User: The target is a sigma factor-like helix-turn-helix DNA-binding protein from Catenibacterium, possibly one domain of it: MTTDEVREYLKSYKIYKDRIEYIDNKVLNVHSIQYNKVIGRTSEPKSQNDYIMMKEECKKEMENIRNTINRVTTLKYRMALYYRYVDGLTEYDIADIMGMALRTIQRYEYKGIEELANILE

The starting binder is this nanobody: QVQLVESGGGLVQVGGSLRLSCVVSGSIFRVAIVGWYRQAPGKRREMVADIGVFGSTFYAGSVKGRFTISRDNAKKTSYLQMNNVKPEDTGVYYCRLGTDDGYWGQGTQVTVSS

Backbone model:
């Protein structure tokens, strides 16, 4: 695979993470609707079960991305990718946390993605 | 080189069905979210549905229950089954791979007539 294709795969983690946050807000609204049903308002338990299933699907997609990052053997490359794509930190934040120059973090990310590009397919 | 080719568009009557296909060249298909988007004349391009690498699905509210997205990883193909179509479903349907900086197809026209 190319390094750009690997980046697109890792970037999808945020899509699923944001989707879980969206679903969590919907579940809170469904709980509010369920409360209204007890006092004479209608809600649909089927909608709540659908949200639970959607979350589990998202969690499976995210777990597979995390497992992919964990295949990077060099610890500092793996840490940089995890901070970037799983924790969603900016490169500036990662540089601060790791005590390194911004260019060094960018290099670690590139090296980690390069390792994955060689492993995937 | 990544290429996306949509097909299956055309004229369909209100309440009818149509199946769109997106055939992808390249290994990226196996690791990318596949999305279907549409654009009606004078409107912004909007998400219709997407499907993750392991089959998670997400639908726009306007199509939920009427459209079904699927993917066949062996054929590197995504399908959008459009059932009970409405006039507002008219537009150019685009296949997309990946996230914001992903890859787009050329589009296929769907026209819903009464």
């Amino acid at each position: 695979m190319t390094t750009d294709e690997v980046r697109e795969y890792l970037k999808s983690y945020k899509i699923y993470k944001d989707r879980i946050e969206y679903i969590d807000n919907k579940v809170l609204n469904v709980h509010s609707i369920q409360y209204n049903k007890v006092i004479g308002r209608t809600s649909e338990p089927k909608s709540q079960n659908d949200y639970i299933m959607m979350k589990e699907e998202c969690k499976k997609e995210m777990e597979n991305i995390r497992n992919t990052i964990n295949r990077v053997t060099t610890l500092k490359y793996r840490m940089a990718l995890y901070y970037r794509y799983v924790d969603g930190l900016t490169e500036y934040d990662i540089a601060d946390i790791m005590g390194m120059a911004l260019r060094t973090i960018q290099r670690y990310e590139y090296k980690g993605i390069e390792e994955l590009a060689n492993i995937l397919e | 080189q990544v290429q996306l080719v949509e097909s299956g568009g055309g004229l369909v009557q209100v309440g009818g069905s149509l199946r769109l296909s997106c055939v992808v060249s390249g290994s990226i298909f196996r690791v990318a979210i596949v999305g279907w988007y549409r654009q009606a004349p004078g409107k912004r391009r909007e998400m219709v549905a997407d499907i993750g690498v392991f089959g998670s699905t997400f639908y726009a509210g306007s199509v939920k229950g009427r459209f079904t997205i699927s993917r066949d990883n062996a054929k590197k193909t995504s399908y959008l089954q459009m059932n009970n179509v409405k006039p507002e479903d008219t537009g150019v349907y685009y296949c997309r791979l990946g996230t914001d900086d992903g890859y787009w197809g050329q589009g296929t026209q769907v026209t819903v007539s009464s």

Where do they meet?

Advisor: Mostly on the target's helices. With each chain numbered sequentially, the binder's CDR1 lies along target residues from Met1 to Tyr16, CDR2 reaches Arg19, Glu57 and Glu61, and CDR3 meets Glu8 and Lys11. All structures and binding effects here are computed, not measured. Each variant is compared with the template, the best design so far.

User: Ser56 in CDR2 rests against the target's Glu57 and Glu61, hydrogen-bonding to Glu61 through backbone and side chain. Does Ser56Thr send binding up, down or nowhere?

Advisor: Sharply down, by prediction. No reliable binding arrangement emerges. Threonine keeps the hydroxyl, so its extra methyl may crowd a loop lying close to the helix.

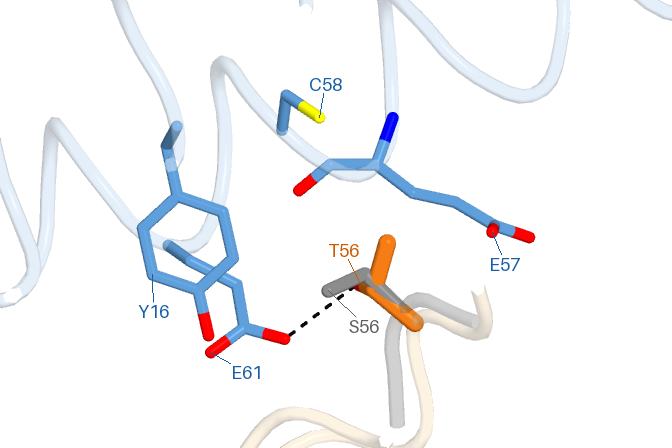
Ser56Thr near target Tyr16, Glu57 and Glu61, with the old side chain gray, the new one orange and target residues blue. Throughout, dashed lines are the polar contacts of just the one model drawn; only those that persist from model to model count as bonds in the text.

User: How does Ser56Phe, at that same contact, change binding?

Advisor: It is predicted to erode binding severely, again without a convincing complex. There is probably no room for a ring.

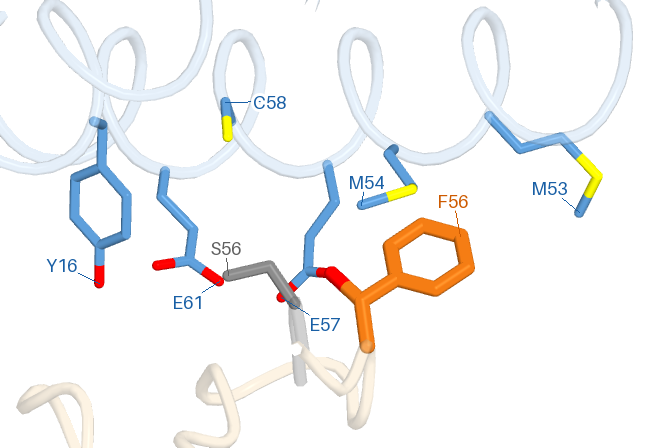
Ser56Phe among target Tyr16, Met54, Glu57 and Glu61.

User: Thr99 in CDR3 hydrogen-bonds to the target's Glu8 and touches Lys11 and Ser12. Should we expect Thr99Lys to improve things?

Advisor: No, expect a decline. The lysine reaches target Ile15 but gives up the Glu8 bonds and brings its positive charge near Arg19. Both probably cost it.

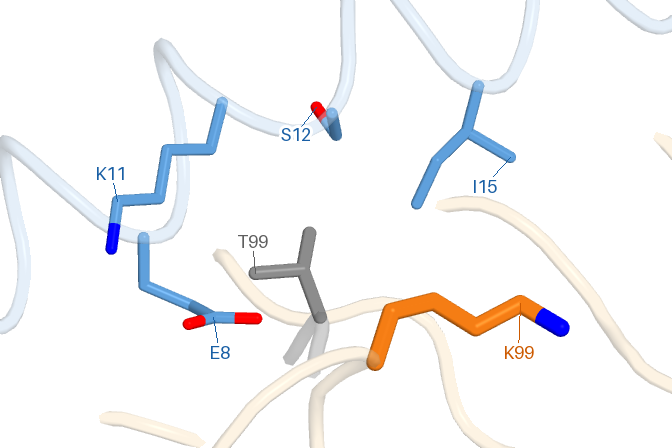
Thr99Lys beside target Glu8, Lys11, Ser12 and Ile15.

User: Back to Ser56, against target Glu57 and Glu61. Is Ser56Gly tighter or looser?

Advisor: Tighter in the predictions, so it becomes the template. Glycine keeps the backbone bond to Glu61. The binder's Phe54 gains contact with target Tyr9 and a backbone bond to Lys60, while its Arg30 bonds to the backbone of target Glu121. Removing the side chain may let the loop settle better.

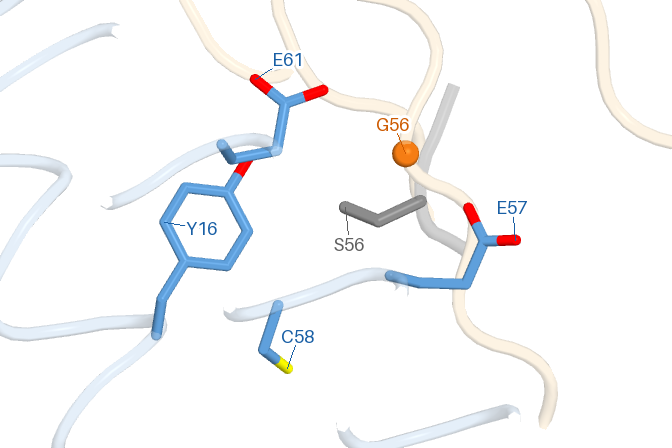
Ser56Gly near target Tyr16, Glu57 and Glu61.

User: In CDR1, Ser27 hydrogen-bonds to the target's Glu5, and Ile33 lies against Ser12, Ile15 and Tyr16. Would Ser27Ile+Ile33Leu strengthen the grip?

Advisor: No, the computed grip is far weaker, and the binder cannot be placed with confidence. Losing the hydroxyl or reshaping the hydrophobic contact could each be responsible.

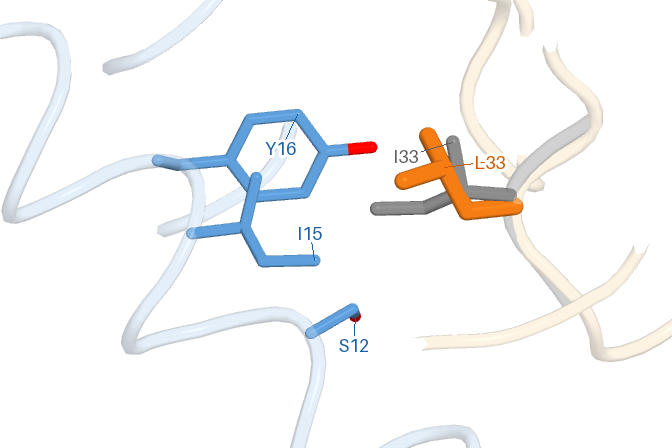
Ile33Leu beside target Ser12, Ile15 and Tyr16.

User: Phe58 in CDR2 leans on the target's Arg19 and Met54. Does Phe58Asp weaken or strengthen binding?

Advisor: It weakens predicted binding greatly, leaving no dependable pose. Aspartate might pair with arginine, but it likely cannot replace the ring's broad nonpolar surface.

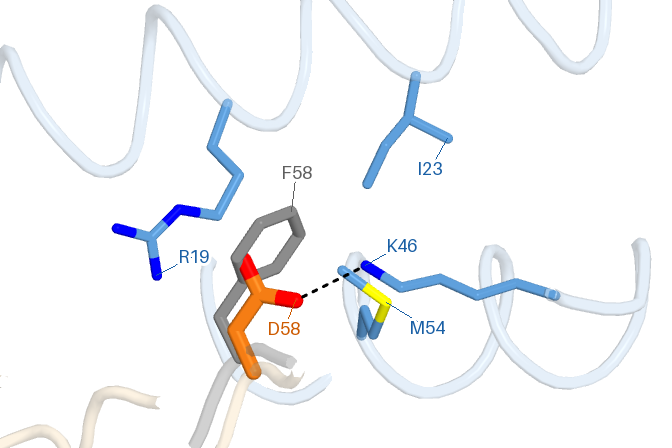
Phe58Asp near target Arg19 and Met54.

User: Ile28 in CDR1 contacts target Glu5 and Glu8, with a backbone bond to Glu5. Gly52 in CDR2 grazes Tyr16 and Glu61. Up, down or flat for Ile28Tyr+Gly52Ala?

Advisor: Far down, as modelled. The tyrosine contacts target Met1 and Glu5, and the alanine meets Tyr16 and Glu61, but the binder shifts. Both hydrogen bonds from CDR1 to Glu5 disappear. Added bulk at either position may displace it.

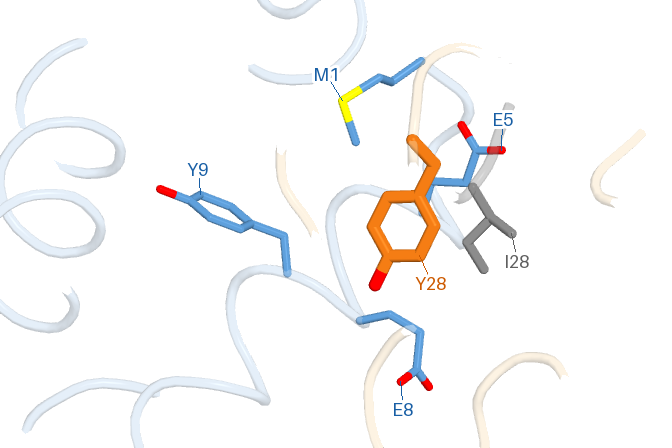
Ile28Tyr beside target Met1, Glu5, Glu8 and Tyr9.

User: Asp100 in CDR3 forms a salt bridge with the target's Lys11 in this template. What does Asp100Leu do?

Advisor: It cuts predicted binding heavily. Leucine finds no lasting partner, and the binder moves, picking up some contacts but losing others with target Glu5 and Tyr9. The charge pair probably helps hold it in position.

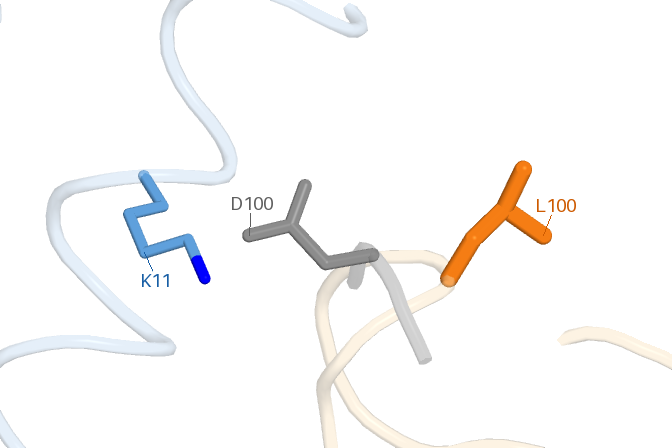
Asp100Leu near target Lys11.

User: Ala32 in CDR1 only brushes target Glu8. Phe54 in CDR2 touches Tyr9 and Asn64, and its backbone bonds to Lys60 and Glu61. Should Ala32Pro+Phe54Ile improve the binder?

Advisor: No, expect a steep decline, with no trustworthy complex. Proline could distort CDR1, or isoleucine could fit poorly; the pair doesn't separate them.

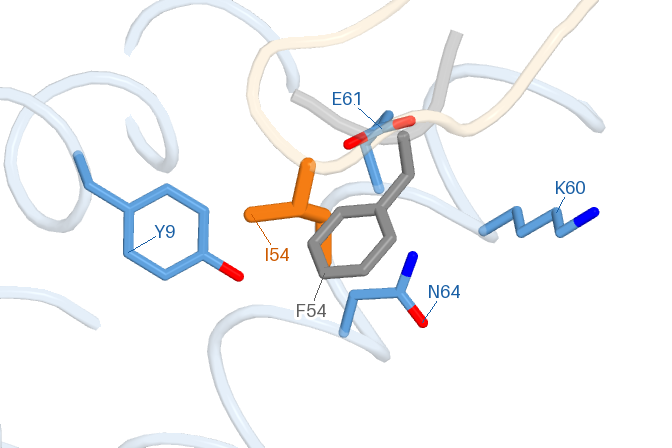
Phe54Ile among target Tyr9, Lys60, Glu61 and Asn64.

User: Val31 in CDR1 sits against the target's Met1, Glu5 and Tyr9. Is Val31Phe tighter or looser?

Advisor: Much looser, by prediction, with the binder's placement uncertain. A rigid ring is probably too bulky here.

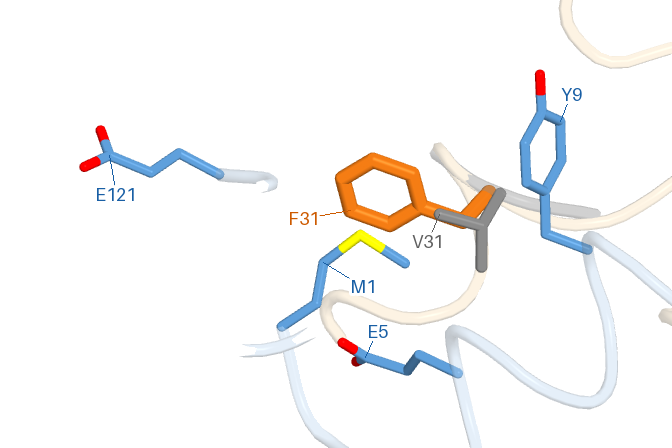
Val31Phe among target Met1, Glu5, Tyr9 and Glu121.

User: Would Phe54Val, replacing the ring against target Tyr9 and Asn64, strengthen the grip?

Advisor: Yes, the computed grip strengthens, and this becomes the template. Valine gives up Tyr9 and the Lys60 backbone bond, but nestles against target Lys60, Glu61 and Asn64, keeping the backbone bond to Glu61. A compact side chain seems to suit this helix surface.

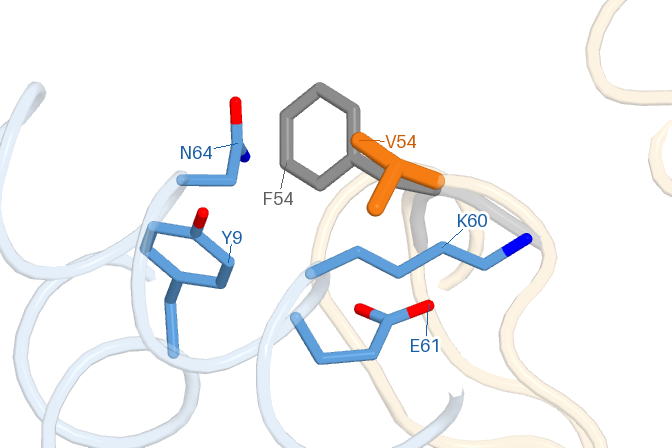
Phe54Val among target Tyr9, Lys60, Glu61 and Asn64.

User: Ile28 touches target Glu5 and bonds to it through the backbone, while Val31 contacts Met1, Glu5 and Tyr9. Does Ile28His+Val31Leu weaken or strengthen binding?

Advisor: It strengthens predicted binding, and both changes join the template. Histidine adds a side-chain hydrogen bond to target Glu5 and touches Met1. Leucine contacts Met1 and Tyr9 and extends to Leu120. Elsewhere, the binder's Asp101 pairs with target Lys11, though near the like-charged Glu8, and its Ile33 loses target Ser12. The new polar bond and the longer hydrophobic reach may both help, but neither is tested alone.

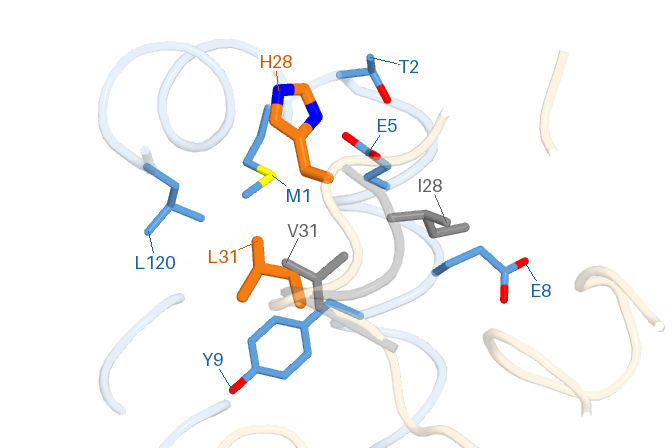
Ile28His+Val31Leu near target Met1, Glu5, Tyr9 and Leu120.

User: Phe58 still lies on target Arg19 and Met54. Up, down or flat for Phe58Val?

Advisor: Down, in the predictions. Valine keeps Arg19 but loses Met54, probably because it is too short. A new salt bridge between binder Lys64 and target Asp50 doesn't make up for it.

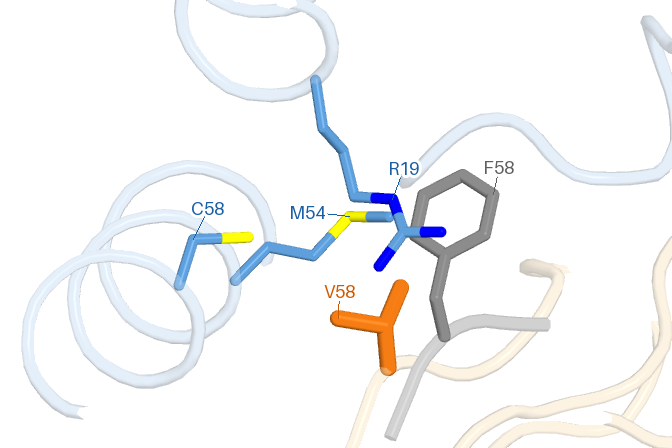
Phe58Val beside target Arg19 and Met54.

User: Ile33 now contacts target Ile15 and Tyr16, and Gly55 in CDR2 makes a backbone bond to Glu61. How does Ile33Val+Gly55Ser change binding?

Advisor: It is expected to erode binding badly. Valine loses target Ile15 and only skims Ser12 and Tyr16, while serine keeps the Glu61 bond. Thinner hydrophobic packing is a plausible cause, though losing glycine's flexibility could matter too.

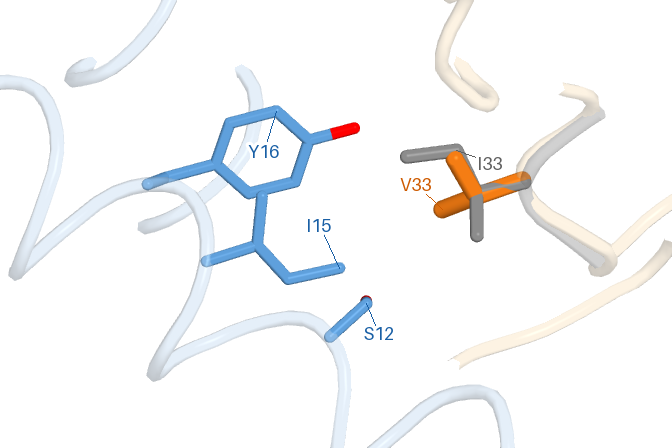
Ile33Val beside target Ser12, Ile15 and Tyr16.

User: Val54 sits against target Lys60, Glu61 and Asn64. Should we expect Val54His to improve the binder?

Advisor: No, expect a large decline. Histidine hydrogen-bonds to target Tyr9, touches Tyr9, Glu61 and Asn64, and has backbone bonds to Lys60 and Glu61. These contacts don't explain the loss, though burying a polar ring may be costly.

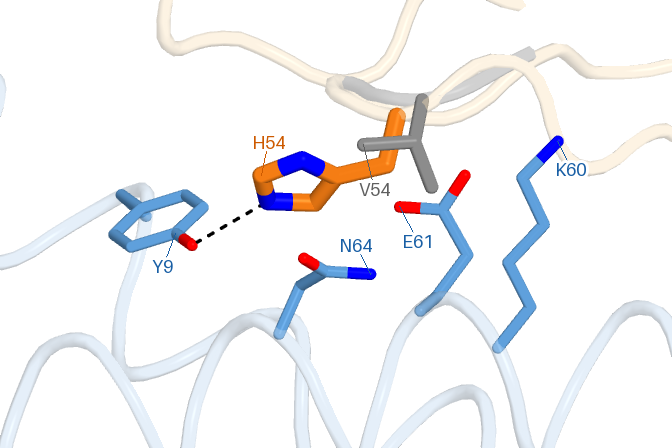
Val54His among target Tyr9, Lys60, Glu61 and Asn64.

User: Gly56 offers a backbone bond to target Glu61. Is Gly56Leu tighter or looser?

Advisor: Far looser, as computed. Leucine touches target Glu57 and Glu61, but that bond is lost, as is the one from the binder's Thr57 backbone to target Glu57. The side chain probably props the loop away from the helix.

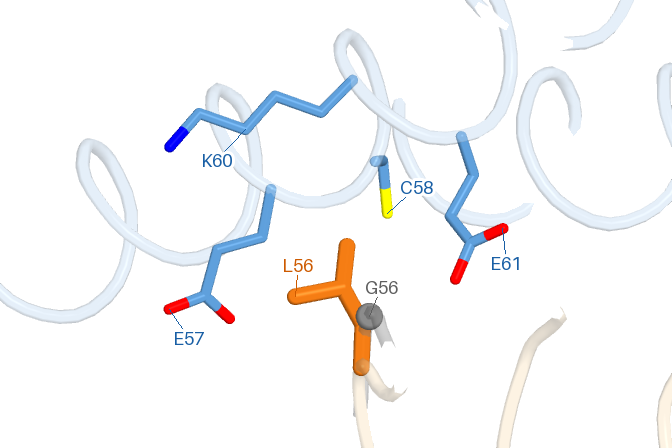
Gly56Leu beside target Glu57, Lys60 and Glu61.

User: Which design is best overall?

Advisor: The one carrying Ile28His+Val31Leu+Phe54Val+Ser56Gly: QVQLVESGGGLVQVGGSLRLSCVVSGSHFRLAIVGWYRQAPGKRREMVADIGVVGGTFYAGSVKGRFTISRDNAKKTSYLQMNNVKPEDTGVYYCRLGTDDGYWGQGTQVTVSS

It is predicted to bind far better than the start, with a confidently modelled interface.

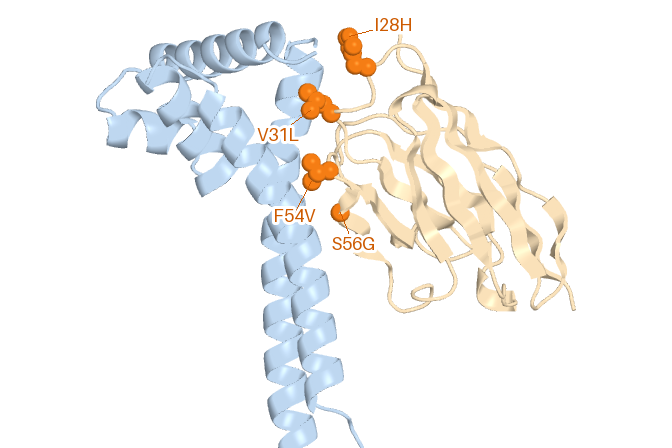
The final complex, with the target pale blue, the binder pale orange and the side chains changed from the start as orange spheres.

User: What does this target want from a binder?

Advisor: The predictions favor a compact CDR2 whose backbone, from Val53 to Thr57, hydrogen-bonds to target Glu61 and Glu57. That means glycine at binder position 56 and valine rather than a ring at 54. Position 58 does best with phenylalanine, which spans target Arg19 and Met54, while binder Asp50 pairs with Arg19.

In CDR1, they favor hydrogen bonds from Ser27 and His28 to target Glu5, Leu31 against Met1, Tyr9 and Leu120, and Ile33 against Ile15 and Tyr16, although these preferences come from paired changes. In CDR3, they favor Thr99 bonding to target Glu8, with aspartates at 100 and 101 available to Lys11.

On the binder, avoid bulk at 56, phenylalanine at 31, histidine at 54, small side chains at 58, lysine at 99 and a hydrophobic replacement for Asp100.